The target is a bacterial DUF985 domain-containing protein.

Target sequence: MPGTAERLGLEPHPEGGSFRRTWTAPAADDGRPRATAILFLLATGESSAWHTVDADELWLWHGPGRLRLQVGDDVVELGPEHVQALVPAGVRQRAEPVDGEVLVSCVVSPGFEWAGFTLDGPPA

Starting nanobody, numbered sequentially along the chain: AVQLQASGGGFVQPGGSLRLSCAASGFTFSEYLMGWFRQAPGKEREFVSAIGPNADYSYYADSVKGRFTISRDNSKNTVYLQMNSLRAEDTATYYCAADGTGSRGLWDYDYWGQGTQVTVSS

Backbone model:
Amino acid sequence: MPGTAERLGLEPHPEGGSFRRTWTAPAADDGRPRATAILFLLATGESSAWHTVDADELWLWHGPGRLRLQVGDDVVELGPEHVQALVPAGVRQRAEPVDGEVLVSCVVSPGFEWAGFTLDGPPA
Amino acid sequence: AVQLQASGGGFVQPGGSLRLSCAASGFTFSEYLMGWFRQAPGKEREFVSAIGPNADYSYYADSVKGRFTISRDNSKNTVYLQMNSLRAEDTATYYCAADGTGSRGLWDYDYWGQGTQVTVSS
């Protein structure tokens, strides 16, 4: 039976979990998109490894589980009462599900590039 | 023009090894995530492995984990796939691919090579 990642067409991400690009905004003058968006899934037992992105990243919670997001030294829990959080460019971040699988959207502005992505260790 | 030239395929018995190479040109190789995919006749293309721009991380499909090793040499604009303990189900055309932004959707990297055939049979 296909799981959530297969039903939503998600592929493995180097940080852990599964994702799909859903939106690429028009490029700015330098050729970099003004923003990009993905769907991102963390199943039970998965995590988003410590990483940094060279652009601001907004996490938007879709459930059904809650998500623990580390933003540098701070911890934020996403769920029904706190549905989004911003990770500023260059700030180390990590995430894990709290109570079952969790789907989010991640919006990066300016748009995500692999050259601007740094993974601090292997995916969980 | 962008080119991704895969080579190193061939015939091998089960348990054998092959090393694939993919030479790249026409883009800034060191800024791109590089990946290997494979497709057997009548099947969908599937992800095999990927390696980050500076080789500081790599990722593998569960079916090849522990048997395949991806690497890259940015001074030679080349990505490699070392395939050990080969099995009949590894028989496929292997494609290298490059992705700069992840902007093209599921399993649709920016640039694709023509592929190299790997056949594993006794």

None of these binders has been made or tested, so every structure and binding effect is a prediction.

What do Y57F and S103A do to the starting nanobody, our first reference? Y57, in the CDR2 loop, rests against target P14, F117 and L119, while S103, in CDR3, grazes target R21.

Result: The pair is predicted to stabilize the complex, and this candidate becomes the reference. F57 keeps the tyrosine's contacts and adds target W114, while A103 still only brushes R21. Dropping the hydroxyl may suit this nonpolar patch, though neither edit is tried alone.

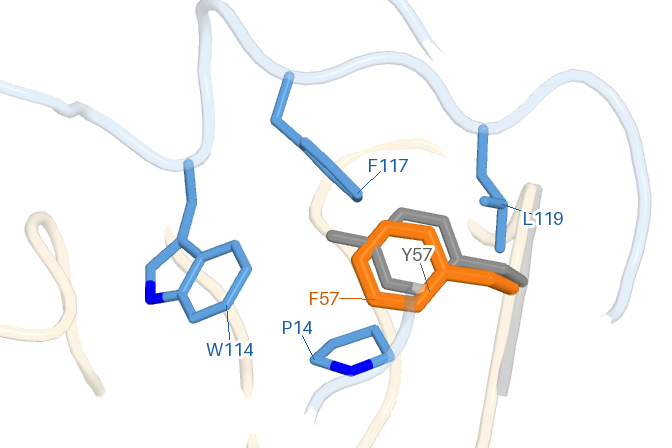
Y57F beside target P14, W114, F117 and L119, with the old side chain gray, the new one orange and the target's residues blue. The close-ups each come from a single predicted structure, whose polar contacts are dashed; the discussion ignores those that don't recur across predictions.

What if two aromatic rings give way, through F57L and W107M? F57 lies against target P14, W114, F117 and L119, and W107 in CDR3 leans on target E11 and hydrogen-bonds to it.

Result: These edits are predicted to destabilize the complex severely, so the reference stands. The candidate cannot be placed reliably on the target. Leucine and methionine may lack the broad surfaces the rings provide, but either edit could be responsible.

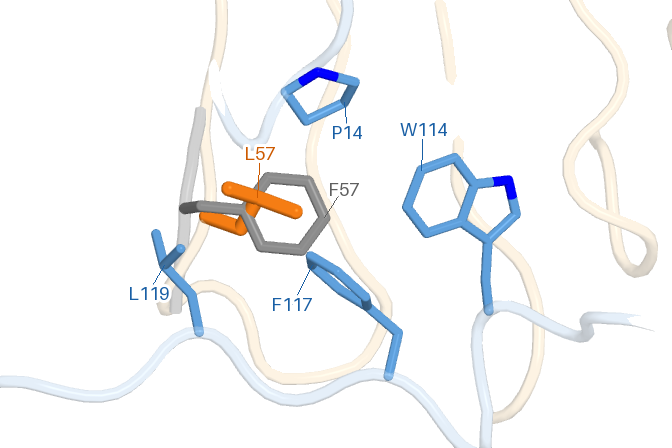
F57L with target P14, W114, F117 and L119.

How does D99I fare? The aspartate, in CDR3, sits against target W114 and forms a hydrogen bond with it.

Result: On its own, D99I is predicted to destabilize the complex greatly, and it is dropped. No convincing binding arrangement emerges. An isoleucine side chain cannot hydrogen-bond, which suggests that the polar link to W114 matters.

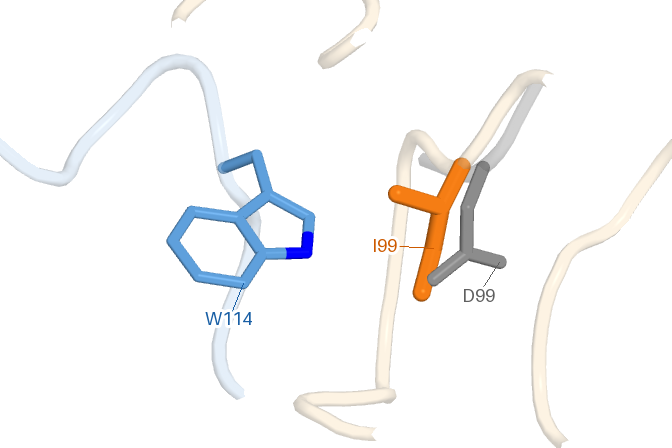
D99I next to target W114.

What happens with R104T? This CDR3 arginine makes only glancing contact with target E11 and R21.

Result: Predicted stability is essentially unchanged, and the reference keeps R104. The threonine settles against target F19, R20 and R21, but these closer contacts bring no evident benefit and do not explain the outcome.

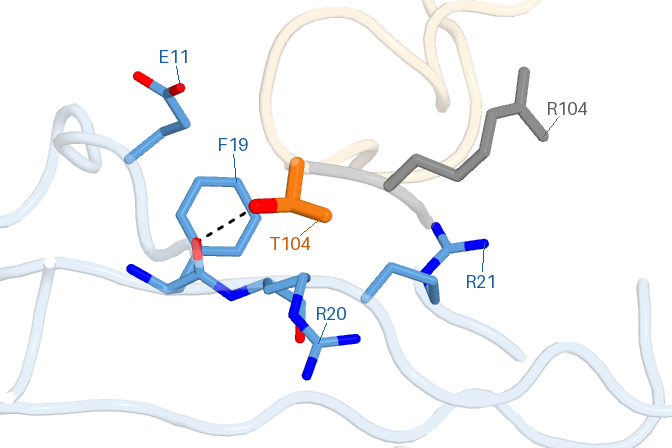
R104T with target E11, F19, R20 and R21, the old binder laid onto the new pose.

What about P53R in CDR2? The proline's ring rests on target W114.

Result: Arginine here is predicted to destabilize the complex, so proline stays. The candidate's position on the target is uncertain. A long, charged side chain may fit poorly where a compact ring sat, and the loop may also miss proline's rigidity.

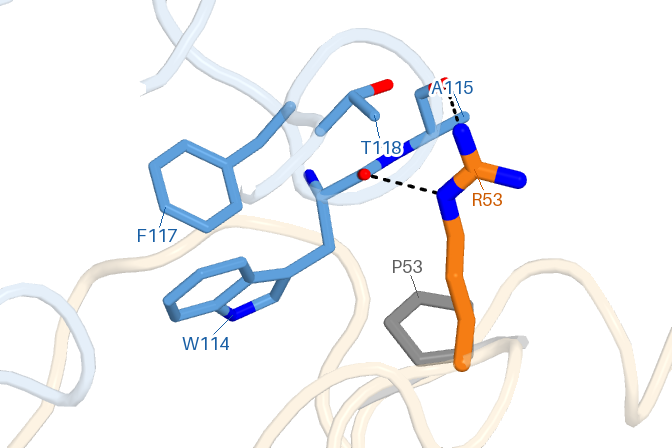
P53R near target W114, A115, F117 and T118.

How do L33Q, D56E and D99T act together? L33 in CDR1 touches target W114, D99 touches and hydrogen-bonds to the same residue, and D56 in CDR2 skims target T118 and L119.

Result: The trio is predicted to destabilize the complex sharply and is set aside. There is no dependable structure to inspect. Changing two partners of W114 is a plausible cause, consistent with D99I, although D56E could contribute.

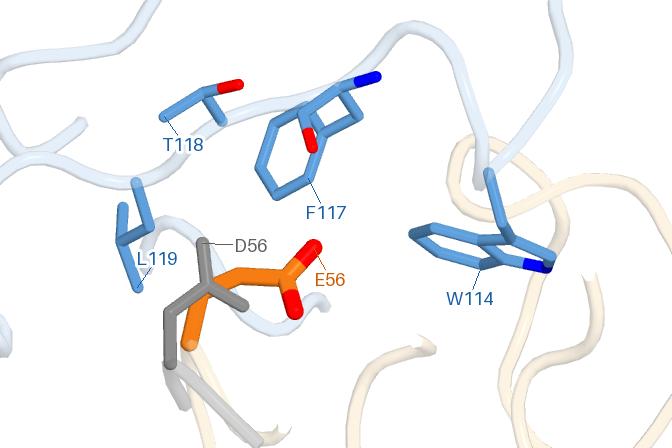
D56E with target W114, F117, T118 and L119, the candidate laid onto the reference's pose.

What does a flexible side chain do at position 99? D99M replaces the aspartate that contacts and hydrogen-bonds to target W114.

Result: Methionine, too, is predicted to destabilize the complex greatly, and D99 remains. Again the binder finds no well-defined placement. Since both a branched and a flexible hydrophobic residue fare badly, the likely issue is the loss of aspartate's small, charged hydrogen-bond acceptor.

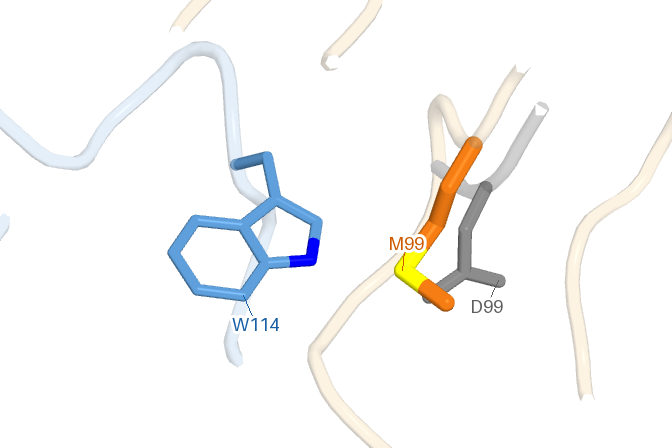
D99M next to target W114.

What follows from G100R, one step along CDR3? The glycine's backbone hydrogen-bonds to the backbone of target W114.

Result: This edit is predicted to stabilize the complex and joins the reference. R100 keeps the backbone bond and adds a salt bridge to target E113, although binder D99 no longer packs closely against W114. The new charge pair probably explains the gain, since a side chain can reach a fresh partner while the backbone carries on with its job.

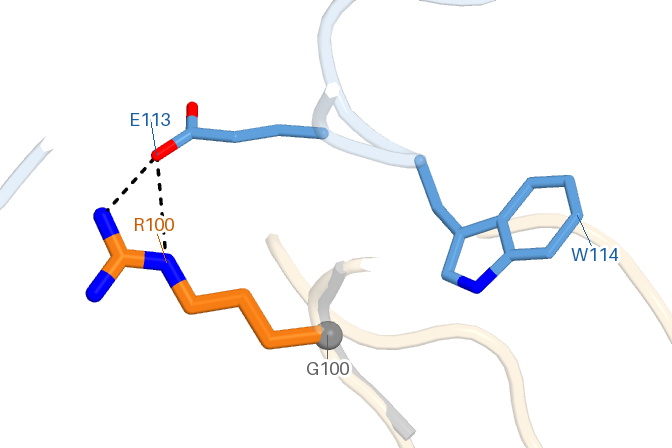
G100R with target E113 and W114.

How does the complex respond to P53Y and G102D? In the current reference, P53 meets target W114 and A115, while G102 in CDR3 lightly contacts target F19, R21 and W114.

Result: Together they are predicted to destabilize it severely, and neither is kept. The bound arrangement is too uncertain to read. Both edits enlarge compact residues and alter backbone flexibility, so crowding or a change in loop shape could be at work.

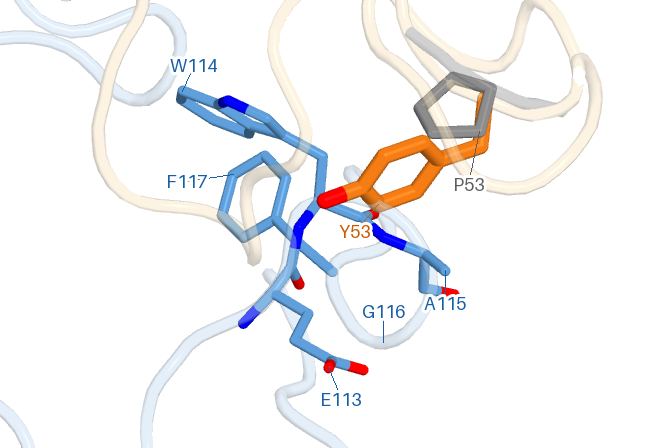
P53Y with target E113, W114, A115, G116 and F117, the candidate laid onto the reference's pose.

What comes of combining L33Q, P53T and F57M? All three existing residues touch target W114. P53 also reaches target A115, and F57 reaches target P14, F117 and L119.

Result: The reference holds, as this combination is predicted to destabilize the complex greatly. No trustworthy contacts can be assigned. Two polar substitutions and a lost aromatic ring may erode the nonpolar surroundings of W114, though their separate effects are unknown.

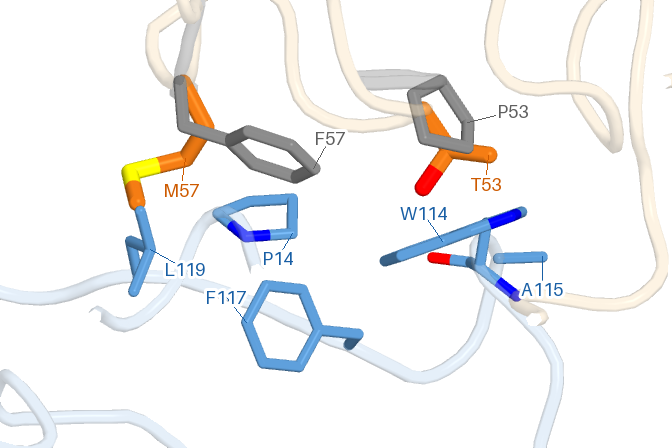
F57M and P53T with target P14, W114, A115, F117 and L119, the candidate laid onto the reference's pose.

Where do P53M and T101A lead? P53 sits against target W114 and A115, and T101 in CDR3 has a backbone hydrogen bond with target R21.

Result: They are predicted to destabilize the complex by a wide margin and are discarded. The candidate has no clear binding orientation. Losing proline may hurt, as P53R suggests, but threonine's side chain could also help shape CDR3.

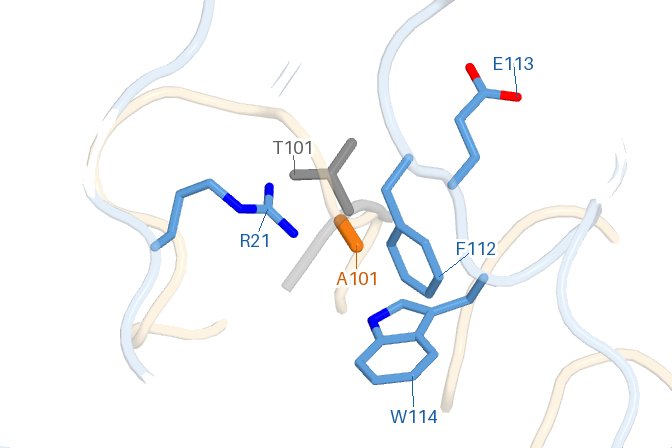
T101A with target R21, F112, E113 and W114, the candidate laid onto the reference's pose.

What if L33M accompanies F57Y and R100G, which restore two starting residues? L33 touches target W114, and F57 contacts target P14, W114, F117 and L119. R100 pairs with target E113 and bonds to the W114 backbone.

Result: This set is predicted to destabilize the complex, leaving the reference as it is. M33 still touches W114 and binder D99 regains its packing there, but Y57 loses that contact, and G100 keeps only the backbone bond. The missing salt bridge is a likely contributor, given the effect of G100R alone.

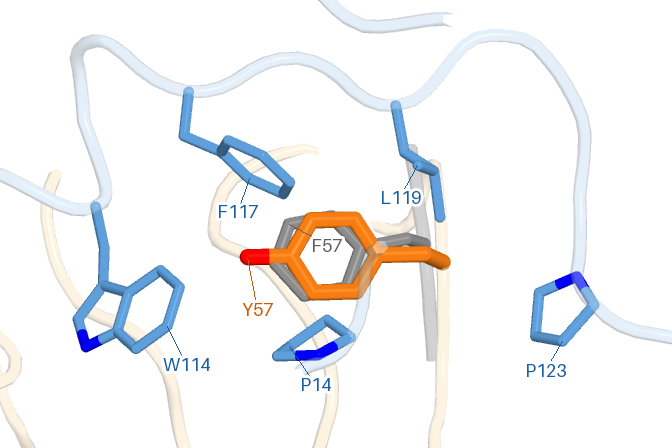
F57Y with target P14, W114, F117, L119 and P123.

What is the effect of E31R, A103P and L106P? E31 in CDR1 rests on target A115. In CDR3, A103 grazes target R21, and L106 has a backbone hydrogen bond with target E11.

Result: The three edits are predicted to stabilize the complex, and all enter the reference. R31 keeps the A115 contact and forms a salt bridge with target E113. P103 nestles against target E11 and F19 and bonds backbone to backbone with R21, while P106 meets target G9.

Nearby, binder T101 gains contact with target F112 and E113, and binder R104 with target R21. Hydrogen bonds from binder D56 to the target L119 backbone and from binder W107 to target E11 are lost, though W107 has a backbone bond to E11. Reversing a negative charge near E113 and stiffening CDR3 could both help, but no single edit can be credited.

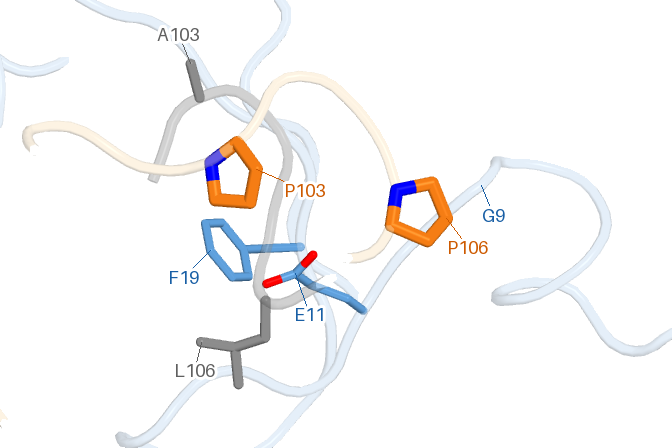
L106P and A103P with target G9, E11 and F19, the old binder laid onto the new pose.

How about G105H with W107V? G105 in CDR3 brushes target G9, E11 and R20. W107 lies along target E11 and P12, with that backbone bond to E11.

Result: This pair is predicted to destabilize the complex and is not carried forward. Neither new residue holds a consistent contact, while binder P103 loses target E11 and binder P106 loses target G9. That pattern suggests this stretch of CDR3 loosens from the surface.

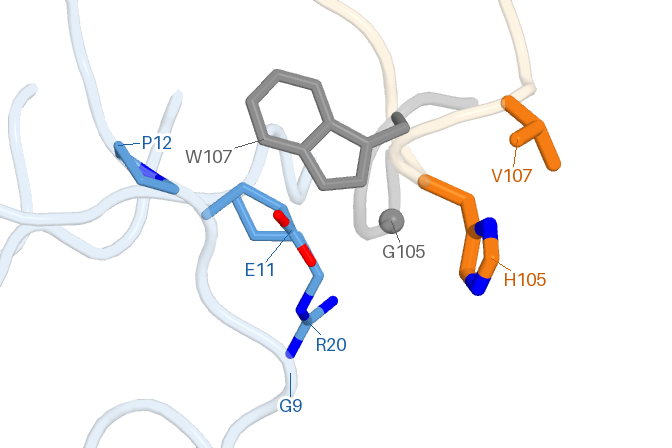
W107V and G105H with target G9, E11, P12 and R20.

What happens when two prolines change, through P53L and P106R? P53 contacts target W114 and A115, and P106 contacts target G9.

Result: Swapping them is predicted to destabilize the complex, so both prolines stay. L53 keeps the same partners, but R106 finds no lasting one. Binder Y59 gains target P12, while binder R31 loses A115 and binder W107 loses its backbone bond with target E11. These scattered shifts hint that one or both prolines help position the loops.

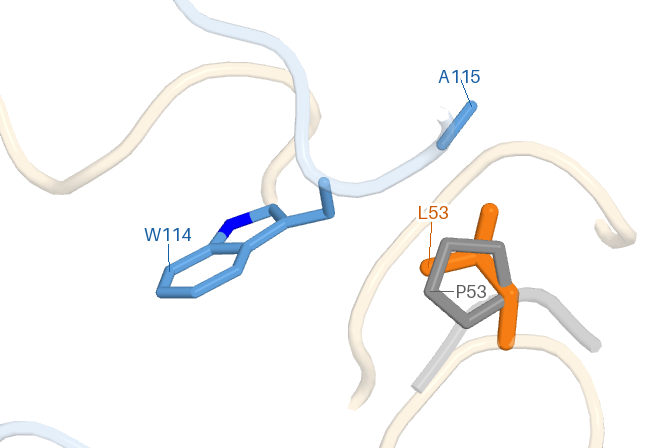
P53L with target W114 and A115.

How do L33I, D99L and G105N compare with the reference? L33 rests on target W114, D99 hydrogen-bonds to it, and G105 skims target G9, E11 and R20.

Result: The edits are predicted to destabilize the complex greatly, and none is adopted. I33 still meets W114, but L99 hardly reaches it, and N105 has no stable partner. Binder P106 shifts from G9 to E11, binder P103 loses its E11 contact, binder W107 loses its backbone bond there, and binder Y59 gains target P12. The lost aspartate hydrogen bond is the leading suspect, given D99I and D99M.

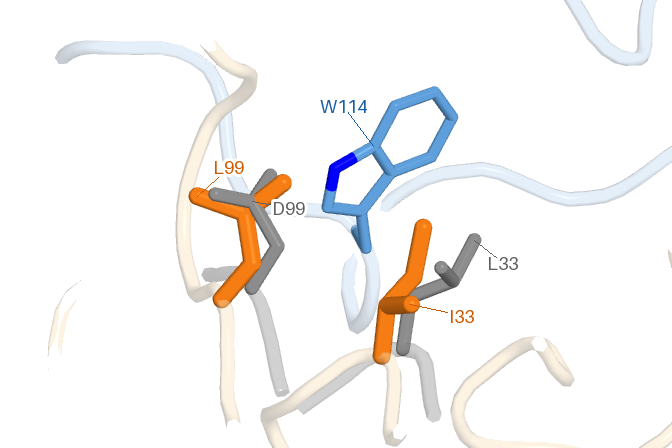
L33I and D99L beside target W114.

The best candidate overall carries E31R, Y57F, G100R, S103P (by way of alanine) and L106P. Relative to the start, this set is predicted to stabilize the complex greatly, with moderate confidence in the modelled interface.

Its sequence: AVQLQASGGGFVQPGGSLRLSCAASGFTFSRYLMGWFRQAPGKEREFVSAIGPNADFSYYADSVKGRFTISRDNSKNTVYLQMNSLRAEDTATYYCAADRTGPRGPWDYDYWGQGTQVTVSS

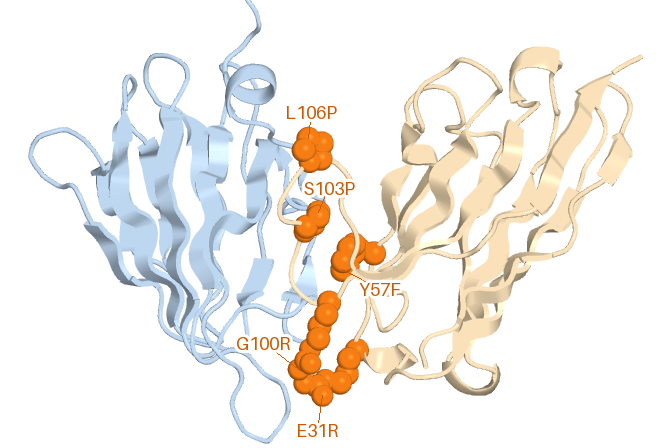
The whole final complex, with the target pale blue, the binder pale orange and side chains that differ from the start as orange spheres.

The predictions favor a binder that gathers around target W114, with nonpolar L33 and compact P53 against it, a hydrogen bond from D99, and a backbone bond from position 100. Next door, they favor an aromatic residue at binder position 57, probably phenylalanine, over target P14, F117 and L119. Target E113 invites positive charge: arginine helps on its own at position 100, and at 31 as part of a group of edits.

Along CDR3, the favored design makes backbone hydrogen bonds with target R21 through T101 and P103, sets P106 against target G9, and lays W107 across target E11 and P12. Position 104 accepts arginine or threonine. The clearest things to avoid are a hydrophobic residue at 99 and replacement of P53. Candidates that make position 33 polar or remove the rings at 57 or 107 are also predicted to bind less well, though that evidence comes only from combined edits.